The starting design is a 63-residue helical minibinder directed at a 3-hydroxyacyl-ACP dehydratase from an unclassified Bacteroidota bacterium. Every complex described here is a model, and every binding outcome is a prediction drawn from those models, not a measurement.

Target sequence: MQINDTQILQYIPQRQPIVMIDTLVESDEVKTISSLTISPENIFCKDGVLNMPGLIENMAQTAALRVGYYCKIENKPVPIGFIGGIKNLIINNLPKIGSQINTEIILKHEVMEASIVQCYIKQNEVIIAECELKIFLIKTGN

Starting binder sequence: EELRELREEVRRIWRNGSKDERERRRIVRKAIDALEEALENGEIDEELVELFSELPAMLFARR

Computed backbone of the complex, before any changes:
């Protein structure tokens, strides 16, 4: 479902300078797409590009965005997510400051408080990075 | 290992210098540089994952 919501801070706990998402573009039960225009103020930018850790954080925040969006719709507390594992990481290109990336995550498994997602970052229809992430979710009611 | 030592330095700075944003950002940048080097070498282990998970907390320390 197309959403195009730019008020993403209601769905994720991160705040500047580590917010890695501008827009929630699309989401359904298994797929979520975000977009980001890379700002020079982003803490993961180095030498004119967004670095490898920044790409991983973008994918992780997109995974958290899916959970936060559905929690918000269902009037439930937005959980806090942690990266618990990174597998099959491939990075083909580091995107430049000022350019836009789109990140797609696909839910593969969801067991208790852990999720396994396949992640792709695309720029100009080309996959520039991909990996499998394991995300742990902690309920924020504590 | 180098990542373990950096994690401890990050935690120490966070505990002791939480009000000095400039120092926190400097240490976070060092941590990010170390994560980048480890990723370039294909060294993805528990220390890398744990350091990665701790970065947001370092930036949000308010008193």
């Amino acid at each position: 479902m197309q959403i195009n919501d730019t008020q993403i801070l209601q769905y994720i706990p991160q705040r500047q300078p580590i917010v890695m998402i501008d827009t929630l573009v699309e989401s359904d039960e298994v797929k979520t797409i975000s977009s980001l225009t890379i700002s020079p103020e982003n803490i993961f930018c180095k030498d004119g590009v967004l670095n490898m850790p920044g790409l991983i954080e973008n994918m992780a925040q997109t995974a958290a965005l899916r959970v936060g969006y559905y929690c918000k719709i269902e009037n439930k507390p937005v959980p806090i997510g942690f990266i618990g594992g990174i597998k099959n990481l491939i990075i083909n290109n580091l995107p430049k400051i000022g350019s836009q990336i789109n990140t797609e995550i696909i839910l593969k498994h969801e067991v208790m408080e852990a999720s396994i997602v396949q992640c792709y970052i695309k720029q100009n229809e080309v996959i520039i990075a991909e990996c499998e992430l394991k995300i742990f979710l902690i309920k924020t009611g504590n | 290992e180098e990542l373990r030592e950096l994690r401890e330095e990050v935690r120490r700075i966070w505990r002791n210098g939480s009000k000095d944003e400039r120092e926190r950002r400097r240490i976070v940048r060092k941590a990010i540089d170390a994560l980048e080097e480890a990723l370039e070498n294909g060294e993805i282990d528990e220390e890398l994952v744990e350091l990665f998970s701790e970065l947001p907390a370092m930036l949000f320390a308010r008193r």

The binder rests on the target through its second and third helices. Helix 2 lays V28, I32, L35 and L39 across a hydrophobic patch formed by target I43, F44, M52, P53 and I56, while its D33 and E36 form salt bridges with target K46. Helix 3 runs from the target strand around I83, whose backbone hydrogen-bonds with binder S53, to the target loop carrying R15, P17 and I18. Each variant is built on the template, the best design so far, and compared with it.

The first variant combines I32T, F52V and L59Q. Binder I32 packs on target I43, F44 and P53, F52 on target P53, I56, E57 and I83, and L59 on target P17, I18 and I43. Computed binding goes down sharply, and no reliable pose emerges. Making three hydrophobic contact residues smaller or more polar probably removes too much nonpolar surface.

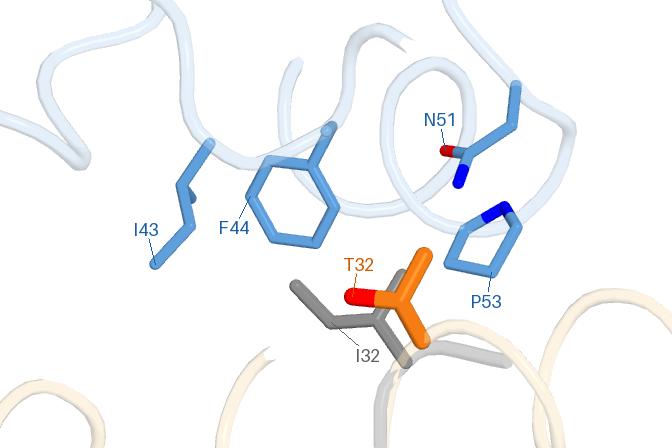
I32T near target I43, F44 and P53, with the variant overlaid on the earlier pose; old side chains are gray, new ones orange and target residues blue. Throughout, dashed lines are the polar contacts of just the one model drawn; the description keeps to bonds found in a majority of the models.

Next, L35W enlarges a residue that rests on target P53, and V49A trims one that rests on target I83 and G84. The pair is expected to reduce affinity. W35 extends to target I56 and I86, but A49 only grazes I83, and binder F52 loses target I56 and I83. The added bulk apparently fails to repay the packing lost nearby.

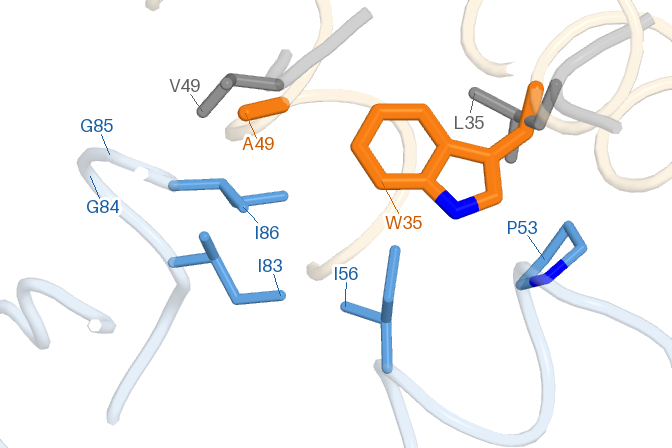
V49A and L35W beside target P53, I56, I83 and I86.

R29L and R62I replace two arginines with hydrophobic residues. R29 brushes target I43, C45 and K46, and R62 has no lasting contact. This variant is far inferior by the score and cannot be placed with confidence. Such sparse starting contacts do not explain so large a loss.

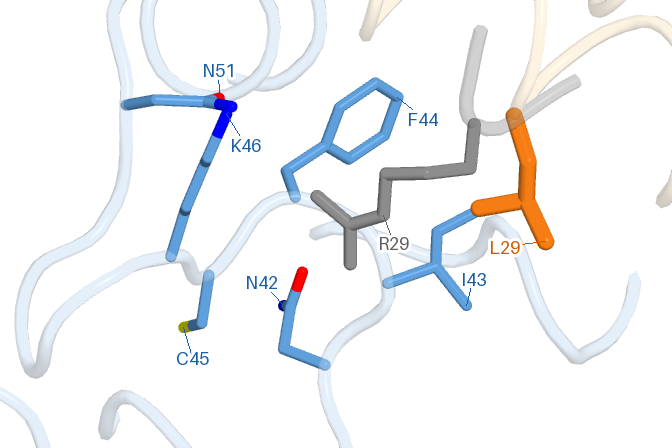
R29L near target I43, C45 and K46.

V49S, F52N and L59Y add polar groups along helix 3, where V49 and F52 share target I83 and L59 covers target P17, I18 and I43. Predicted affinity falls steeply, leaving no dependable pose. Serine and asparagine are costly to bury without hydrogen-bond partners, which may be the problem here.

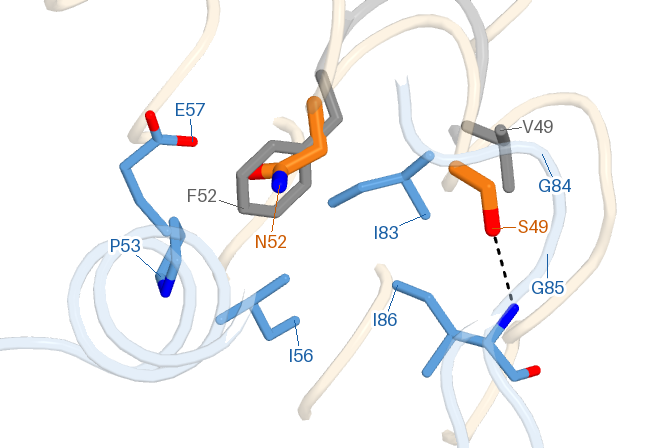
F52N and V49S near target P53, I56, E57 and I83.

V28L, E46D and L55V all preserve side-chain character. V28 packs on target I43, E46 has no steady partner, and L55 lightly touches target I18 and F44. Together they are expected to enhance affinity, and the variant becomes the template. L28 spans target I18 and I43, while D46 packs on target G85 and hydrogen-bonds to the backbone of I86. V55 makes no steady contact. Binder F60 gains a backbone hydrogen bond with target R15, though D33 loses its salt bridge. Leucine's longer reach and the added hydrogen bonds are plausible contributors.

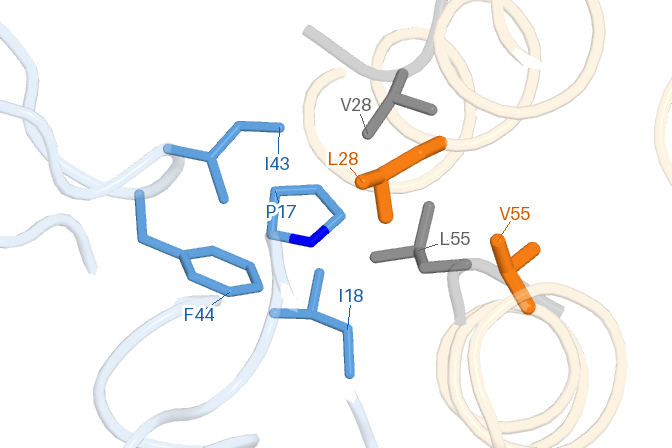
V28L and L55V beside target P17, I18, I43 and F44.

On this template, I32F, F52L and A61T are tried together. I32 contacts target I43, F44 and P53, F52 now contacts target F44, P53 and E57, and A61 lies on target P13. Computed binding drops a long way. F32 gives up I43 and L52 makes only glancing contacts, while T61 stays on P13. Binder R29 also loses a hydrogen bond to the target I43 backbone. Shape seems to matter here as well as hydrophobicity.

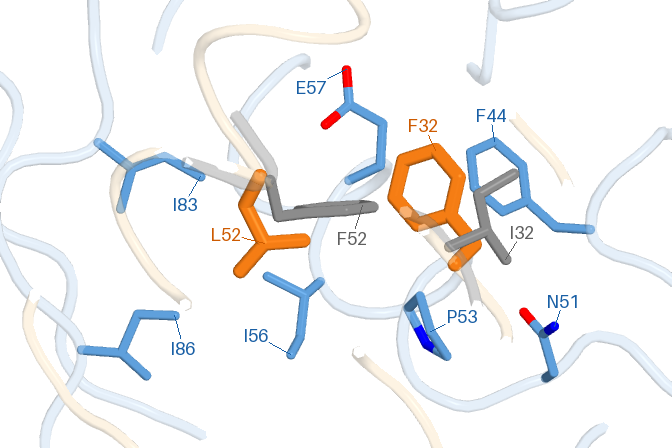
F52L and I32F among target F44, P53, I56 and E57.

Another variant pairs I32M with R62W. I32 sits on target I43, F44 and P53, and R62 now makes a backbone hydrogen bond with target P13 and lies against the like-charged target R15. The result is much inferior by the score, with no trustworthy pose. Flexible methionine may fit less snugly than branched isoleucine, or tryptophan may be too bulky.

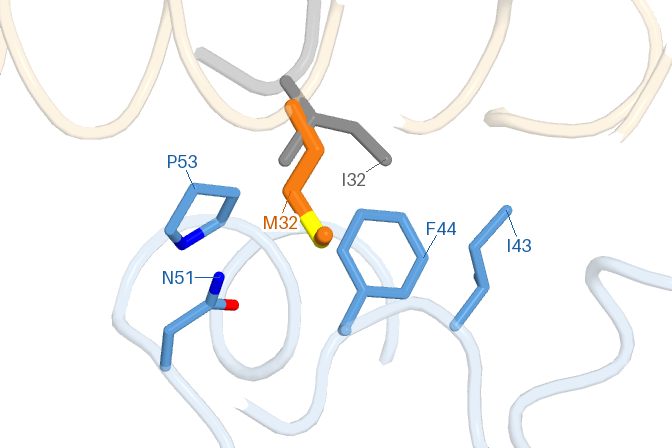
I32M near target I43, F44 and P53.

L35V shortens the side chain on target P53, and P56W puts a large ring where proline meets target I18 and E57. Computed binding goes down. V35 keeps P53, W56 adds target F44 to proline's partners, and binder E40 reaches target M52. The contacts offer no clear cause, but they show that touching more residues need not mean a better fit.

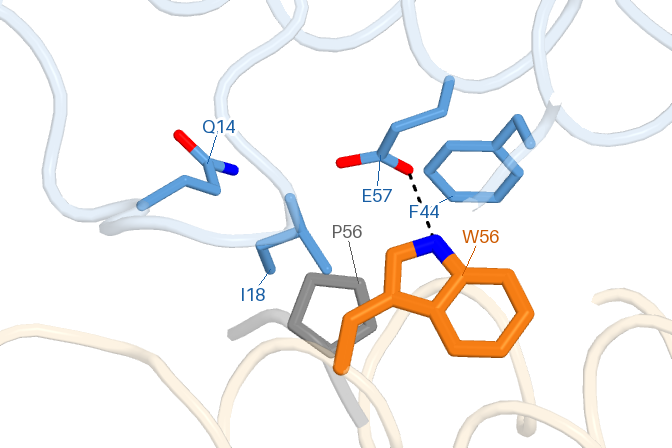
P56W beside target I18, F44 and E57.

I44A, E50A and S53T come next. I44 now just skims target I86 and L89, E50 packs on target F82, and S53 packs on F82 and I83 while hydrogen-bonding to the I83 backbone. Predicted affinity is essentially unchanged, and the template stays. The alanines contribute little contact, and T53 keeps only its packing on I83. Binder L28 and L39 lose some packing too, but D46 gains target I86 and V49 gains target I56 and L89, perhaps balancing the losses.

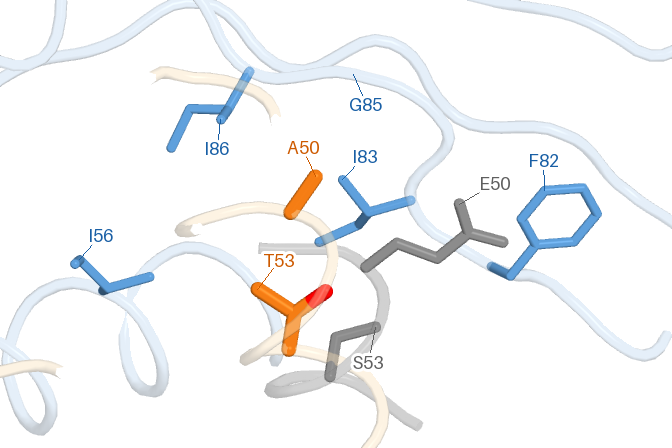
S53T and E50A near target F82, I83, G85 and I86.

E36T, E40M and P56K each alter charge. E36 pairs with target K46 and packs on P53, E40 grazes target M52, and P56 contacts target I18 and E57. The combination is expected to reduce affinity. K56 forms a salt bridge with target E57 and a hydrogen bond to the G81 backbone but leaves I18. M40 packs on target M52, and T36 on target N51 and P53, with binder D33 taking over the bridge to K46. The pose shifts, and binder R25, L28 and V49 lose packing, which may outweigh the new polar bonds.

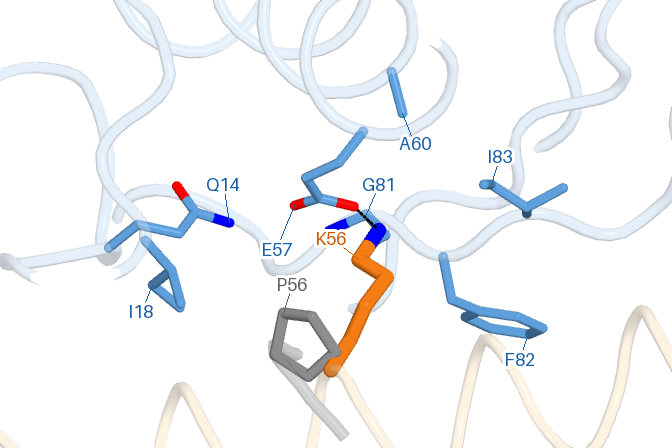
P56K near target I18, E57 and G81.

R29W, I32S and E36L rework one face of helix 2. R29 hydrogen-bonds to the target I43 backbone, I32 covers the I43, F44 and P53 patch, and E36 bridges to target K46. Computed binding goes down heavily, and the binder finds no convincing pose. The likely cost is a hydrophobic anchor lost along with the polar bonds on either side.

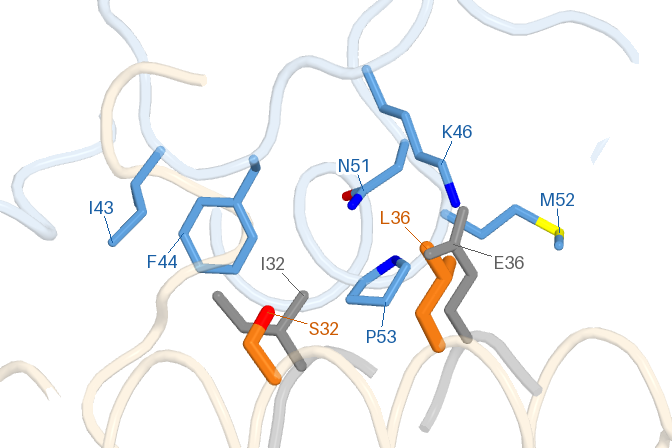
E36L and I32S near target I43, F44, K46 and P53, with the variant overlaid on the earlier pose.

P56M and A57L lengthen two neighbors in helix 3. P56 packs on target I18 and E57, while A57 hardly reaches target I80, G81 and F82. This variant is superior by the score and becomes the template. M56 keeps both of proline's partners, and L57 packs on target Q14, I80 and F82. Binder E40, E50 and E54 also settle on target M52, G84 and F82, respectively. Leucine probably fills space that alanine left open, and methionine may steady the helix, though the two effects cannot be separated.

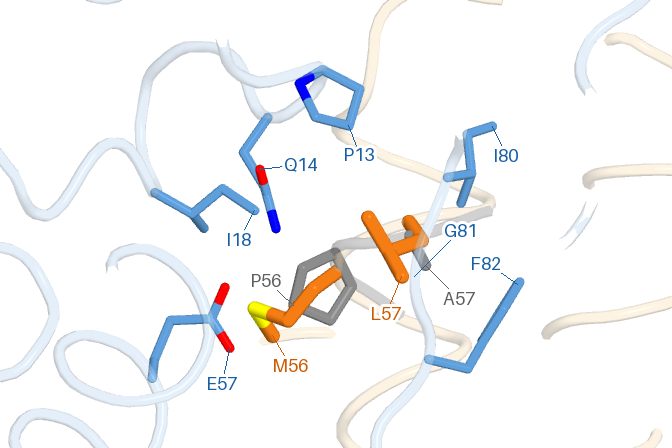
A57L and P56M beside target Q14, I18, E57, I80 and F82.

R24K and D45T change residues with no steady target contact, and A61G removes a methyl group lying on target P13. Computed binding goes up, so all three are carried forward. K24 and T45 remain free of steady contacts, and G61 only brushes target P13, Q14 and R15. However, binder M56 gains target F44 and L57 gains target P13, while E50 leaves target G84. The benefit looks indirect, perhaps because glycine lets the end of the helix settle differently.

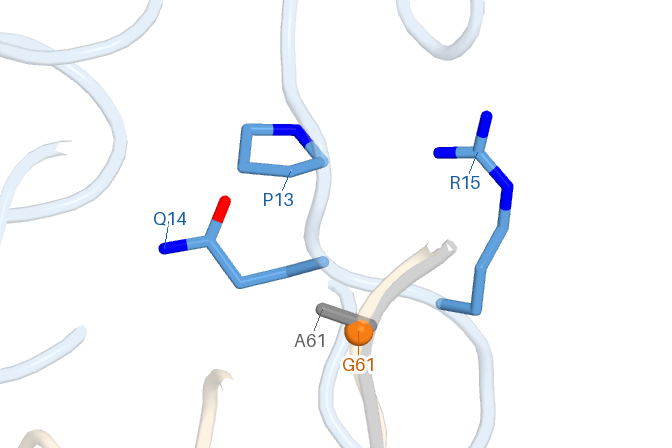
A61G near target P13, Q14 and R15.

E36D shortens the acid that bridges to target K46 and packs on P53. It comes with R62I, replacing the arginine that packs on target P13 and R15 and hydrogen-bonds to P13 through its backbone. The pair is expected to reduce affinity greatly. I62 preserves those contacts without the charge repulsion, but D36 keeps only P53, apparently too short to reach K46. Despite gains at binder I32 and D46, F52 loses target P53 and E57, and E54 loses target F82.

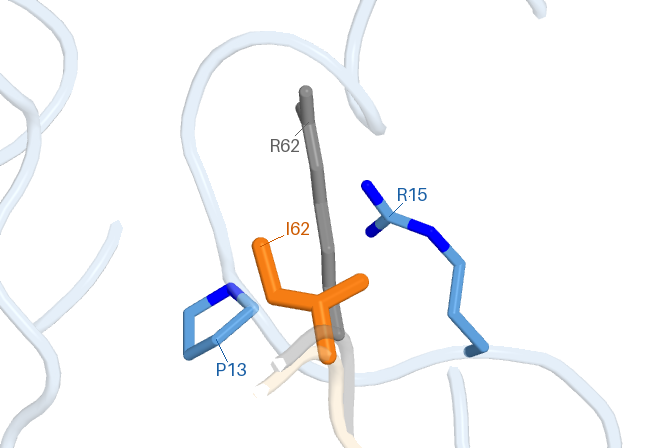
R62I beside target P13 and R15.

V49I and S53I are then combined with R62I. V49 and S53 both pack on target I83, S53 also hydrogen-bonds to its backbone, and R62 lies along target P13 and R15. By the score, this variant is far inferior. I49 moves to target I56 and I86, I53 packs on I83 without the hydrogen bond, and I62 keeps its partners. Binder E40, F52 and E54 each lose packing. Since T53 also lacked that bond in a variant that held level, crowding by the isoleucines may matter more.

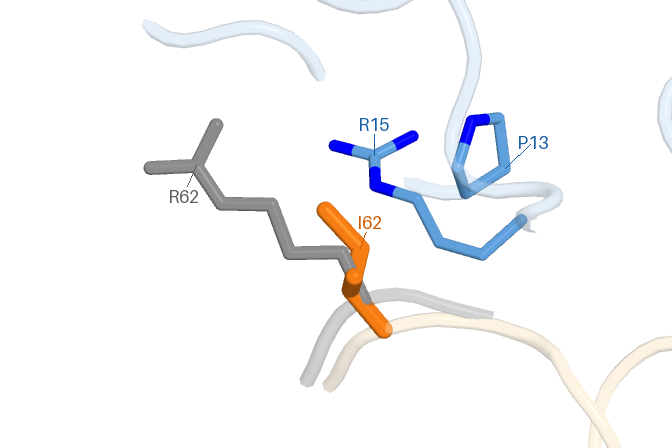
R62I against target P13 and R15.

E40Q neutralizes the residue resting on target M52, and R62I again replaces the arginine on target P13 and R15. Computed binding goes down. Q40 and I62 retain their packing, and binder E50 and S53 even gain target G84 and F82, so the contacts leave the decline unexplained. Every variant that replaces R62 fares worse, although none changes it alone.

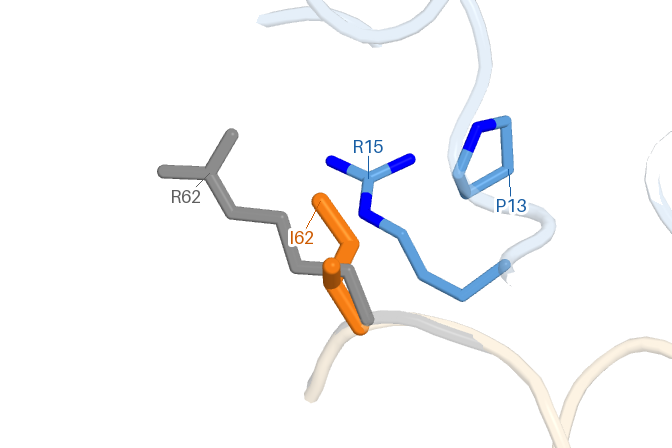
R62I next to target P13 and R15.

The best design overall carries R24K, V28L, D45T, E46D, L55V, P56M, A57L and A61G. It is far superior to the starting design by the score, and its interface is modeled with confidence.

Final binder sequence: EELRELREEVRRIWRNGSKDEREKRRILRKAIDALEEALENGEITDELVELFSEVMLMLFGRR

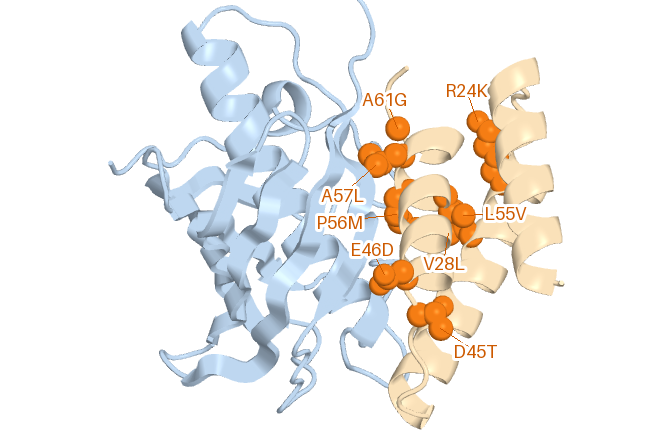
The final complex, with the target pale blue, the binder pale orange and side chains that differ from the start as orange spheres.

For this target, the predictions favor a well-fitted hydrophobic center: binder I32 and F52 over target F44 and P53, flanked by L35 and L39, with a compact V49 on target I83. They favor extending that surface with medium-sized nonpolar side chains, namely L28 on target I18 and I43, M56 on target I18, F44 and E57, and L57 on target P13, Q14, I80 and F82. Around the edge, the best model keeps a glutamate at 36 long enough to reach target K46, hydrogen bonds from R29 and S53 to the target backbone, and backbone bonds from F60 and R62 to target R15 and P13, with glycine between them at 61.

The predictions argue against replacing I32 or F52, even with other hydrophobic residues, and against tryptophan at 35 or 56, lysine at 56, or hydrophobic substitutes for R29 and R62. Because the mutations were made in groups, these preferences are inferences from combinations, not verdicts on single residues.